# Reading a minibinder interface on an OmpR family regulator

The target is a DNA-binding response regulator of the OmpR family from Pedobacter, and the sequence used here may be a single domain of it.

Target sequence: MKYKKILVCDDDQGILEMLELLLEDDGYEVVLEPNSVNALKTIEREAPDLILLDIWMPMISGDQILRSLRDNRKTSSTPVLMYSASTDGKSIAESCGADSYISKPFDLTVLLDKIEELLQA

The starting design is a 91-residue minibinder: SKNRALVYVPVEEIDEERLKKVKEEFRERVVEIFREIVKKYPDVVGFIARVDADEKTVRVFMIFSNGGPSNIKAKLGEPLDLSKVKHNNHQ

The two are predicted to dock like this:
Amino acid sequence: MKYKKILVCDDDQGILEMLELLLEDDGYEVVLEPNSVNALKTIEREAPDLILLDIWMPMISGDQILRSLRDNRKTSSTPVLMYSASTDGKSIAESCGADSYISKPFDLTVLLDKIEELLQA
Amino acid sequence: SKNRALVYVPVEEIDEERLKKVKEEFRERVVEIFREIVKKYPDVVGFIARVDADEKTVRVFMIFSNGGPSNIKAKLGEPLDLSKVKHNNHQ
Repeated sequence: MKYKKILVCDDDQGILEMLELLLEDDGYEVVLEPNSVNALKTIEREAPDLILLDIWMPMISGDQILRSLRDNRKTSSTPVLMYSASTDGKSIAESCGADSYISKPFDLTVLLDKIEELLQA
Repeated sequence: SKNRALVYVPVEEIDEERLKKVKEEFRERVVEIFREIVKKYPDVVGFIARVDADEKTVRVFMIFSNGGPSNIKAKLGEPLDLSKVKHNNHQ
């Protein structure tokens, strides 16, 4: 079975390291993007099957990145799971066209279940 | 070589299927580390441990209900030093 590629865009190195370990243990190929200004370029180059995207990052926010992805025919259908600690994060994710949302702190079972669902759709 | 990981998703128990991915000789130590962390930080809701390729170091990730994740590196043959954990800083 071909491994699915998941890209994680988040400026928090601790979250990046945690998600890499978790997702690789479940058999995914993982690409980490710690710098929001590189996100669109990295996504185009890597062509991931799913994107995990933090909302609040320096320079370019996750909602801005997702709106740009939806405007590009090559990436407009790529599944995006957004996340944040913010109380209004779910409404932001819905307004910019995220496929799913999870709040921090992560319930790891819920996170992995949402990822599996998005990759099967 | 492939890293070994333990994912703790229910707060009360270690995920036994993921524990089996850790070499048998290190499982008891990983369980000991988990118990020390849960005892000190009752608000931990996630725990991930990976024995590094050197088989002497374990990377431990903790997810707290009341804060961001934290991680430490610990040596398997030494007592756990939790002084490096960033948690009790409520912002």

The site on the target includes the helical residues Gly14, Ile15, Glu17, Met18, Leu21, Leu22, Asp25, Leu108 and Thr109. Loops add Asp12, Ala85 and the stretch from Lys104 to Asp107.

All structures here are computer models, and the binding effects are predicted from them rather than measured. Each trial mutates the best design so far, called the incumbent, and its mutations carry forward only if the variant ranks better.

## Trial 1: I48E

Q: What happens when Ile48, on the binder's second strand, becomes glutamate?

A: I48E is predicted to bind worse. Isoleucine rests against the target's Met18, Leu22 and Leu108, whereas the glutamate variant cannot be placed reliably. A charge is probably costly to bury among these nonpolar side chains.

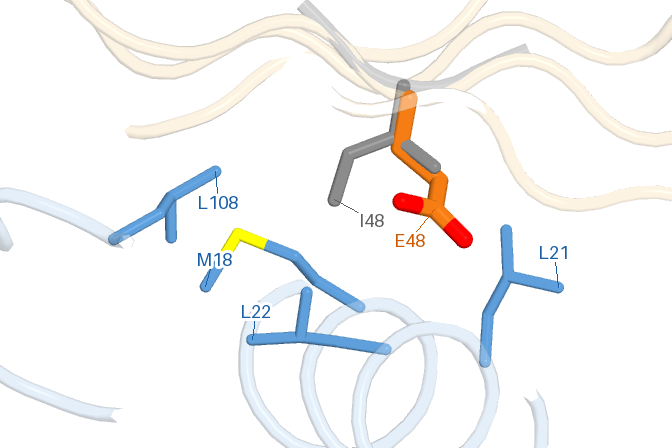
I48E laid onto the incumbent's pose, with the old side chain gray, the new one orange, and target Met18, Leu21, Leu22 and Leu108 blue. The close-ups each come from a single predicted structure, whose polar contacts are dashed; a bond that most other predictions lack is treated as absent in the text.

## Trial 2: A5Y and K21Y

Q: How do tyrosines fare at binder positions 5, on the first strand, and 21, in a loop?

A: A5Y with K21Y leaves predicted binding about the same. Neither tyrosine holds a steady contact, and Lys21's salt bridge to target Asp25 disappears. Elsewhere, binder Asn71 gains a hydrogen bond to target Glu17.

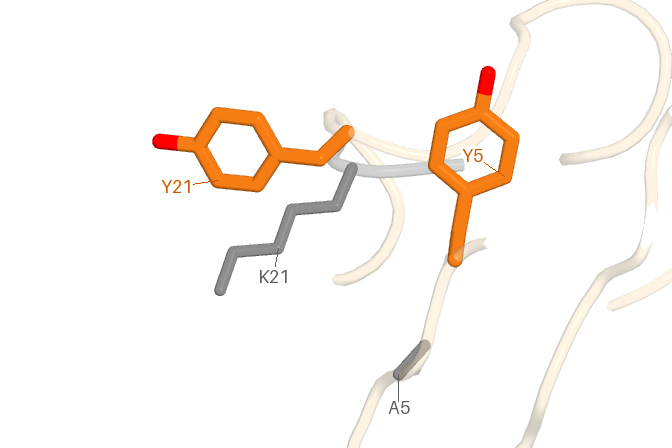
A5Y and K21Y, with the old binder laid onto the new pose and no target residue near enough to draw.

## Trial 3: I63N

Q: What does asparagine do in place of Ile63, on the binder's third strand?

A: I63N is expected to hurt. Ile63 lies against target Met18 and Leu108, and with asparagine no convincing binding mode emerges. The two side chains are similar in size, so polarity is the likely problem.

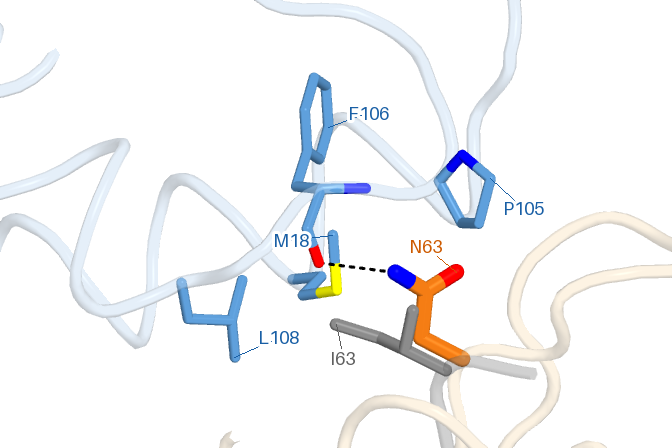
I63N beside target Met18, Pro105, Phe106 and Leu108.

## Trial 4: K21Y

Q: What does the binder's loop mutation K21Y do alone?

A: K21Y makes little predicted difference. Again the salt bridge to target Asp25 goes, and binder Asn71 bonds to target Glu17. Either the bridge is worth little, as is common in exposed positions, or the new bond offsets its loss.

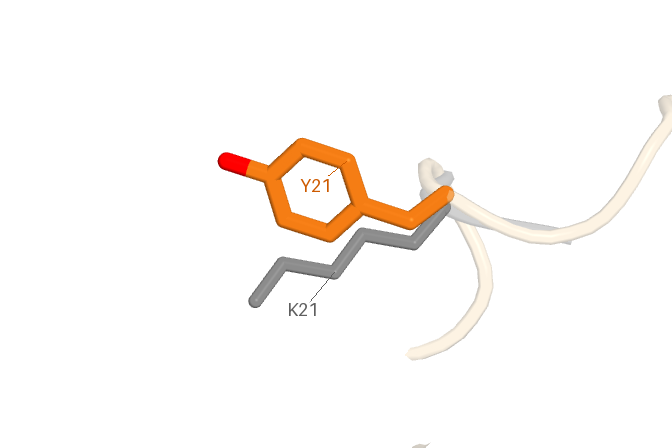
K21Y, with the old binder laid onto the new pose and no target residue within drawing range.

## Trial 5: F61L

Q: What follows when Phe61, on the binder's third strand, becomes leucine?

A: F61L is predicted to bind worse. The ring spans target Glu17, Met18 and Leu21, while the leucine variant has no dependable pose. Leucine is also hydrophobic, which suggests that the ring's size or flat shape matters.

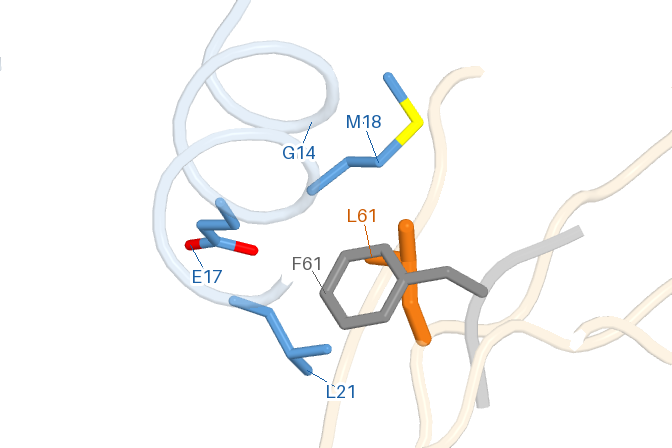
F61L with target Gly14, Glu17, Met18 and Leu21.

## Trial 6: F61M and F64Y

Q: What about flexible methionine at binder position 61, with tyrosine at 64 on the same strand?

A: Together, F61M and F64Y are expected to hurt. In the incumbent, Phe61 covers the target helix and Phe64 only grazes target Pro105; the variant's placement is uncertain. Losing the ring at 61 is a plausible cause, though the pair does not isolate it.

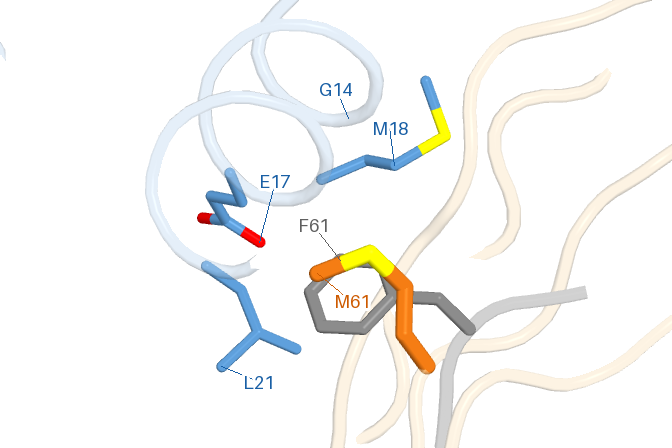
F61M with target Gly14, Glu17, Met18 and Leu21.

## Trial 7: R50Y and F61V

Q: Suppose the binder gains a ring at position 50, on the second strand, while Phe61 becomes valine?

A: The variant with R50Y and F61V is predicted to bind worse. Arg50 and Phe61 both meet target Leu21 in the incumbent, and their replacements yield no trustworthy arrangement. This fits a need for phenylalanine at 61, although Tyr50 may share the blame.

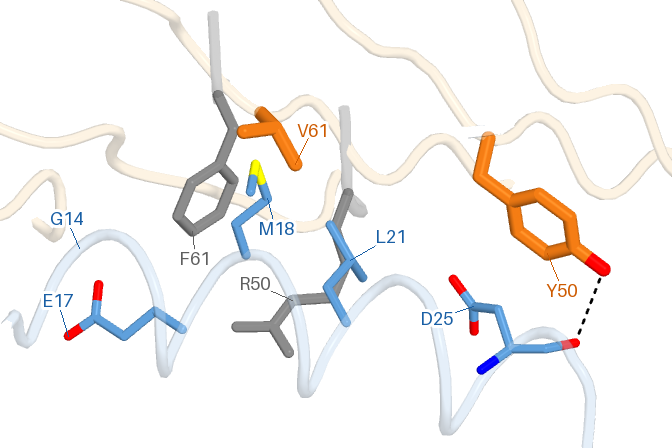
R50Y and F61V near target Gly14, Glu17, Met18, Leu21 and Asp25.

## Trial 8: P69V

Q: What comes of replacing Pro69, on the binder's fourth strand, with valine?

A: P69V is predicted to bind far better, and this variant becomes the incumbent. Proline reaches only Ile15 of the target, whereas valine fits against Gly14, Ile15 and Met18. Glycine leaves room on a helix surface that a compact branched side chain may fill, and valine generally suits a strand better than proline does. Binder Asn71 also bonds to target Glu17, though that bond accompanies K21Y without a net gain.

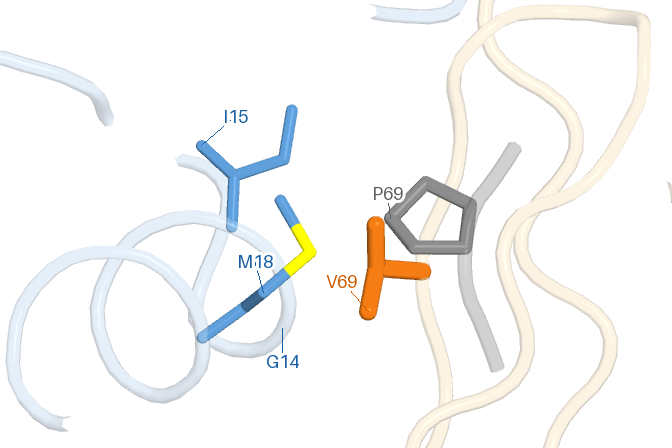
P69V against target Gly14, Ile15 and Met18.

## Trial 9: E12P and S65R

Q: How does the binder respond to proline at 12 and arginine at 65, both in loops?

A: E12P with S65R is expected to be neutral. Position 12 has no steady contact before or after, and arginine, like serine, only brushes target Pro105.

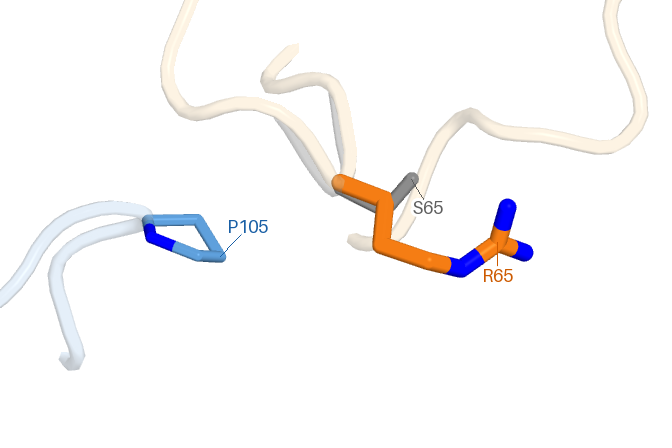
S65R beside target Pro105.

## Trial 10: L6G and N71H

Q: What if Leu6, on the binder's first strand, becomes glycine, and Asn71, on the fourth, becomes histidine?

A: L6G with N71H is expected to hurt badly. Glycine gives up leucine's packing against target Leu21 and Asp25, and binder Arg59 loses its salt bridge to target Glu17. His71 keeps the hydrogen bond to that glutamate. Suspicion therefore falls on glycine, which may also loosen the strand, but neither mutation is tested alone.

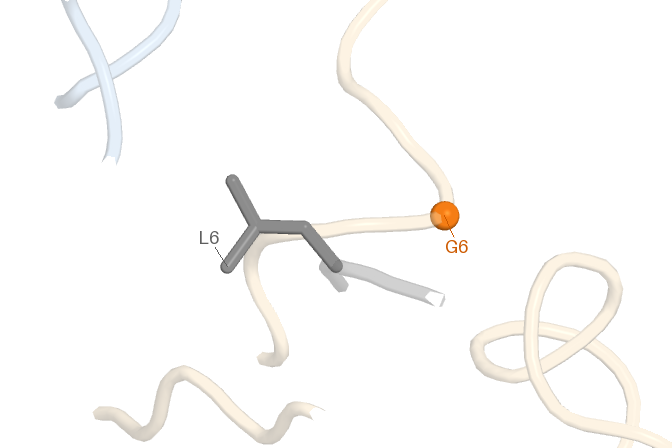
L6G, with the old binder laid onto the new pose and no target residue close enough to show.

## Trial 11: V45W and S65V

Q: What does bulky tryptophan do at 45, on the binder's second strand, alongside valine at loop position 65?

A: Predicted binding hardly moves with V45W and S65V. Val45 contacts target Pro105, and tryptophan extends that reach to Phe106 and Asp107, while position 65 stays marginal. A wider footprint does not necessarily improve a design.

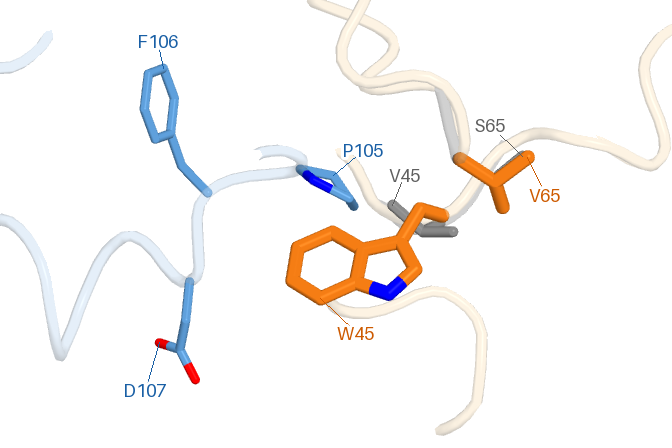
V45W and S65V with target Pro105, Phe106 and Asp107.

## Trial 12: L6K and N88A

Q: How does lysine fare at binder position 6, paired with alanine at loop position 88?

A: L6K with N88A is predicted to bind worse. Lys6 leaves target Leu21, lies against Leu22 and Asp25, bonds to Leu22's backbone and forms a salt bridge with Asp26. Binder Ile48 gains contact with target Leu22, but binder Arg59 loses its bridge to target Glu17. Position 88 holds no steady contact either way. The new polar interactions may not repay the cost of stripping water from lysine.

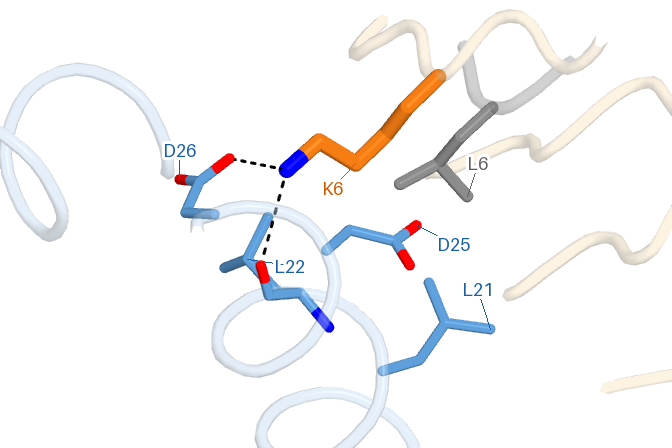
L6K among target Leu21, Leu22, Asp25 and Asp26.

## Trial 13: S65Q and V69Y

Q: What happens with glutamine at binder position 65 and an aromatic ring at 69?

A: S65Q with V69Y is predicted to bind far worse. Tyrosine keeps target Ile15 and Met18 and adds packing and a backbone hydrogen bond at Phe106, but it loses Gly14. Gln65 loses serine's faint contact with target Pro105. The ring may be too large for the space over Gly14, though the two effects are not separated.

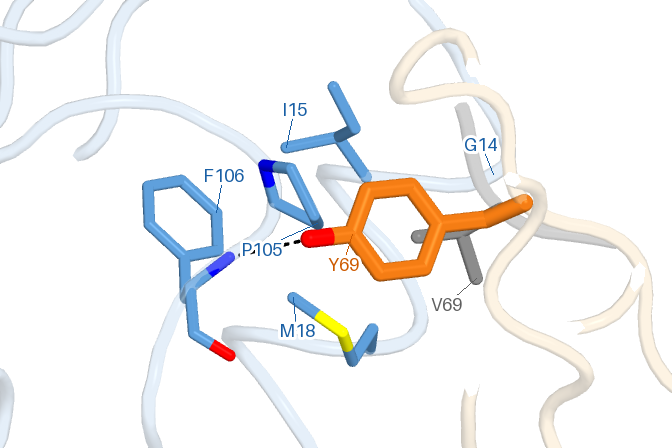
V69Y with target Gly14, Ile15, Met18, Pro105 and Phe106.

## Trial 14: N88R and H90R

Q: What do two arginines do in the loop at the binder's C-terminus?

A: N88R and H90R have little expected effect. His90's contact with target Asp12 disappears, and neither arginine settles on the target, so that contact looks dispensable.

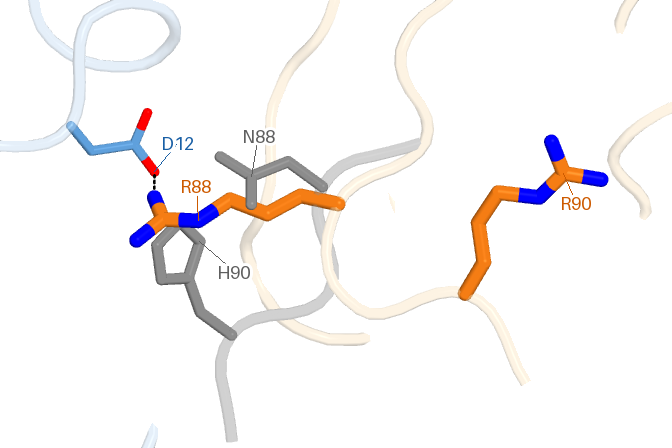
N88R and H90R with target Asp12, the old binder laid onto the new pose.

## Trial 15: R50K

Q: Does it matter which positive side chain occupies binder position 50?

A: R50K is predicted to bind about equally well. In this incumbent, arginine only skims target Asp25, and lysine makes similarly slight contact with target Leu21. Little seems to depend on the choice.

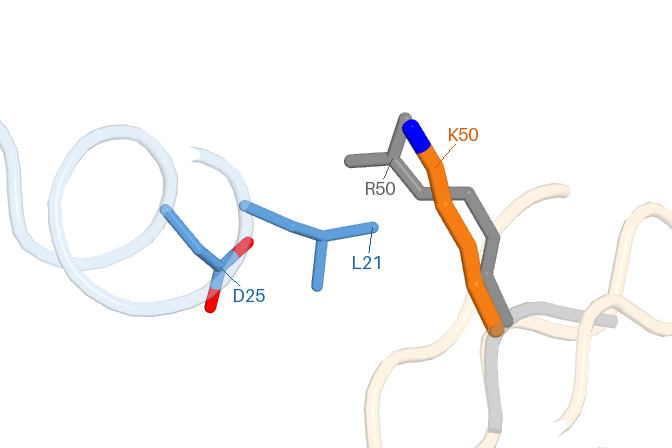
R50K near target Leu21 and Asp25.

## Trial 16: V69I and H90D

Q: What if the binder's Val69 grows by one carbon while His90 becomes aspartate?

A: V69I with H90D is expected to hurt. Isoleucine meets the same target residues as valine, Gly14, Ile15 and Met18. Asp90 loses the contact with target Asp12, but so does arginine in trial 14, so the contacts do not explain the result. Crowding at 69 and repulsion between the aspartates are both possible.

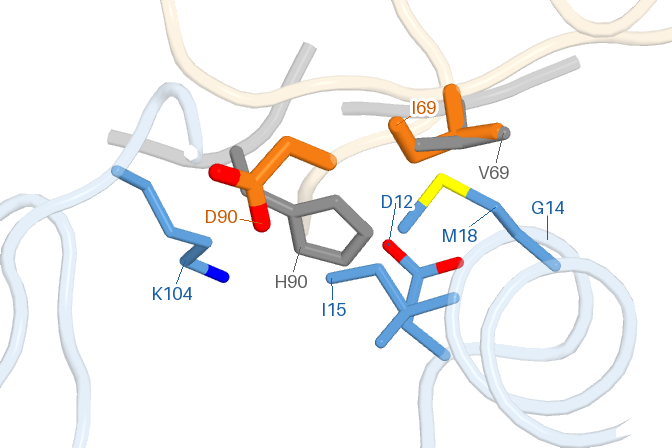
V69I and H90D with target Asp12, Gly14, Ile15, Met18 and Lys104.

## Trial 17: Y8S and G67E

Q: How do serine at 8, on the binder's first strand, and glutamate at 67, on its fourth, work out?

A: The prediction for Y8S with G67E is far worse binding. Serine still meets target Leu108, and position 67 trades a light touch on target Ile15 for one on Ala85. Binder Leu6 shifts from target Leu21 and Asp25 to Leu108, and binder Val45 leaves target Pro105. The sheet appears to sit differently, and either mutation could be responsible.

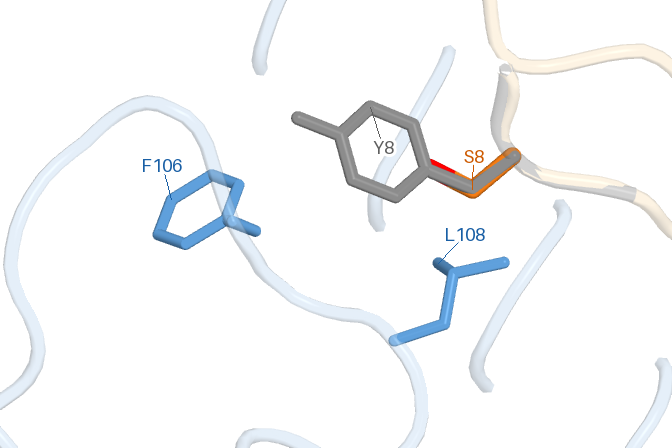
Y8S with target Phe106 and Leu108, the old binder laid onto the new pose.

## Trial 18: I48L and S65K

Q: What happens when the binder's Ile48 becomes its isomer leucine and Ser65 becomes lysine?

A: I48L with S65K is expected to help, and both mutations join the incumbent. Leu48 holds target Met18 and Leu108 and adds Leu22, which isoleucine reaches in the starting design but not in the P69V incumbent. Binder Tyr8 gains packing against target Asp107 and a hydrogen bond to Leu108's backbone. Lys65 merely grazes target Pro105, so leucine's shape is the likelier cause, though it is not isolated.

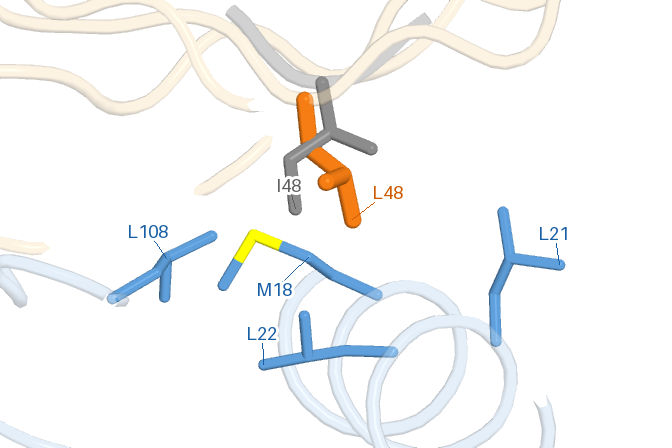
I48L with target Met18, Leu21, Leu22 and Leu108.

## Trial 19: K65Y

Q: What does tyrosine do in place of the binder's new Lys65?

A: K65Y leaves expected binding essentially unchanged, so lysine stays. Both side chains make only glancing contact with target Pro105, which suggests that the charge contributes little.

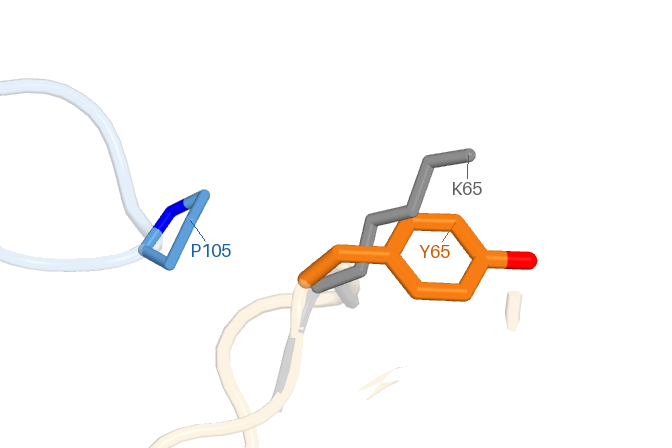
K65Y beside target Pro105.

## The overall best design

The last incumbent, from trial 18, carries I48L, S65K and P69V and is predicted to bind far better than the starting design.

Final sequence: SKNRALVYVPVEEIDEERLKKVKEEFRERVVEIFREIVKKYPDVVGFLARVDADEKTVRVFMIFKNGGVSNIKAKLGEPLDLSKVKHNNHQ

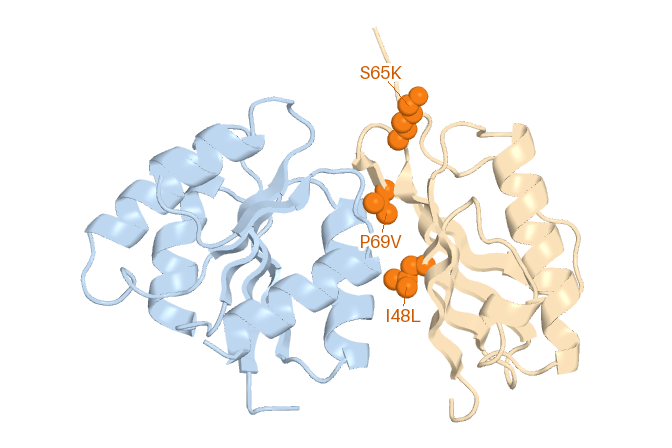
The whole final complex, with the target pale blue, the binder pale orange, and the side chains changed by I48L, S65K and P69V as orange spheres.

## What this target wants from a binder

The predictions favor a hydrophobic sheet face laid over the target's Met18 and its neighbors Ile15, Leu21, Leu22 and Leu108. Four binder positions surround that methionine. Position 48 suits an aliphatic side chain, leucine in the best design, and position 63 suits isoleucine. Position 61 favors phenylalanine's broad ring. Position 69 favors compact valine over target Gly14, the one gain traced to a single mutation.

Around this center, the favored design keeps binder Leu6 against target Leu21 and Asp25, binder Tyr8 against target Asp107 and Leu108, binder Val45 on target Pro105, and binder Asn71 bonded to target Glu17. Binder positions 21, 65 and 88 appear tolerant, as does 45 of tryptophan and 50 of lysine.

The predictions disfavor glutamate at 48, asparagine at 63 and smaller side chains at 61. On the less certain evidence of paired mutations, they also disfavor enlarging Val69, putting glycine or lysine at 6, and shrinking Tyr8 while placing glutamate at 67. Overall, they appear to reward close nonpolar fit more than added salt bridges or hydrogen bonds.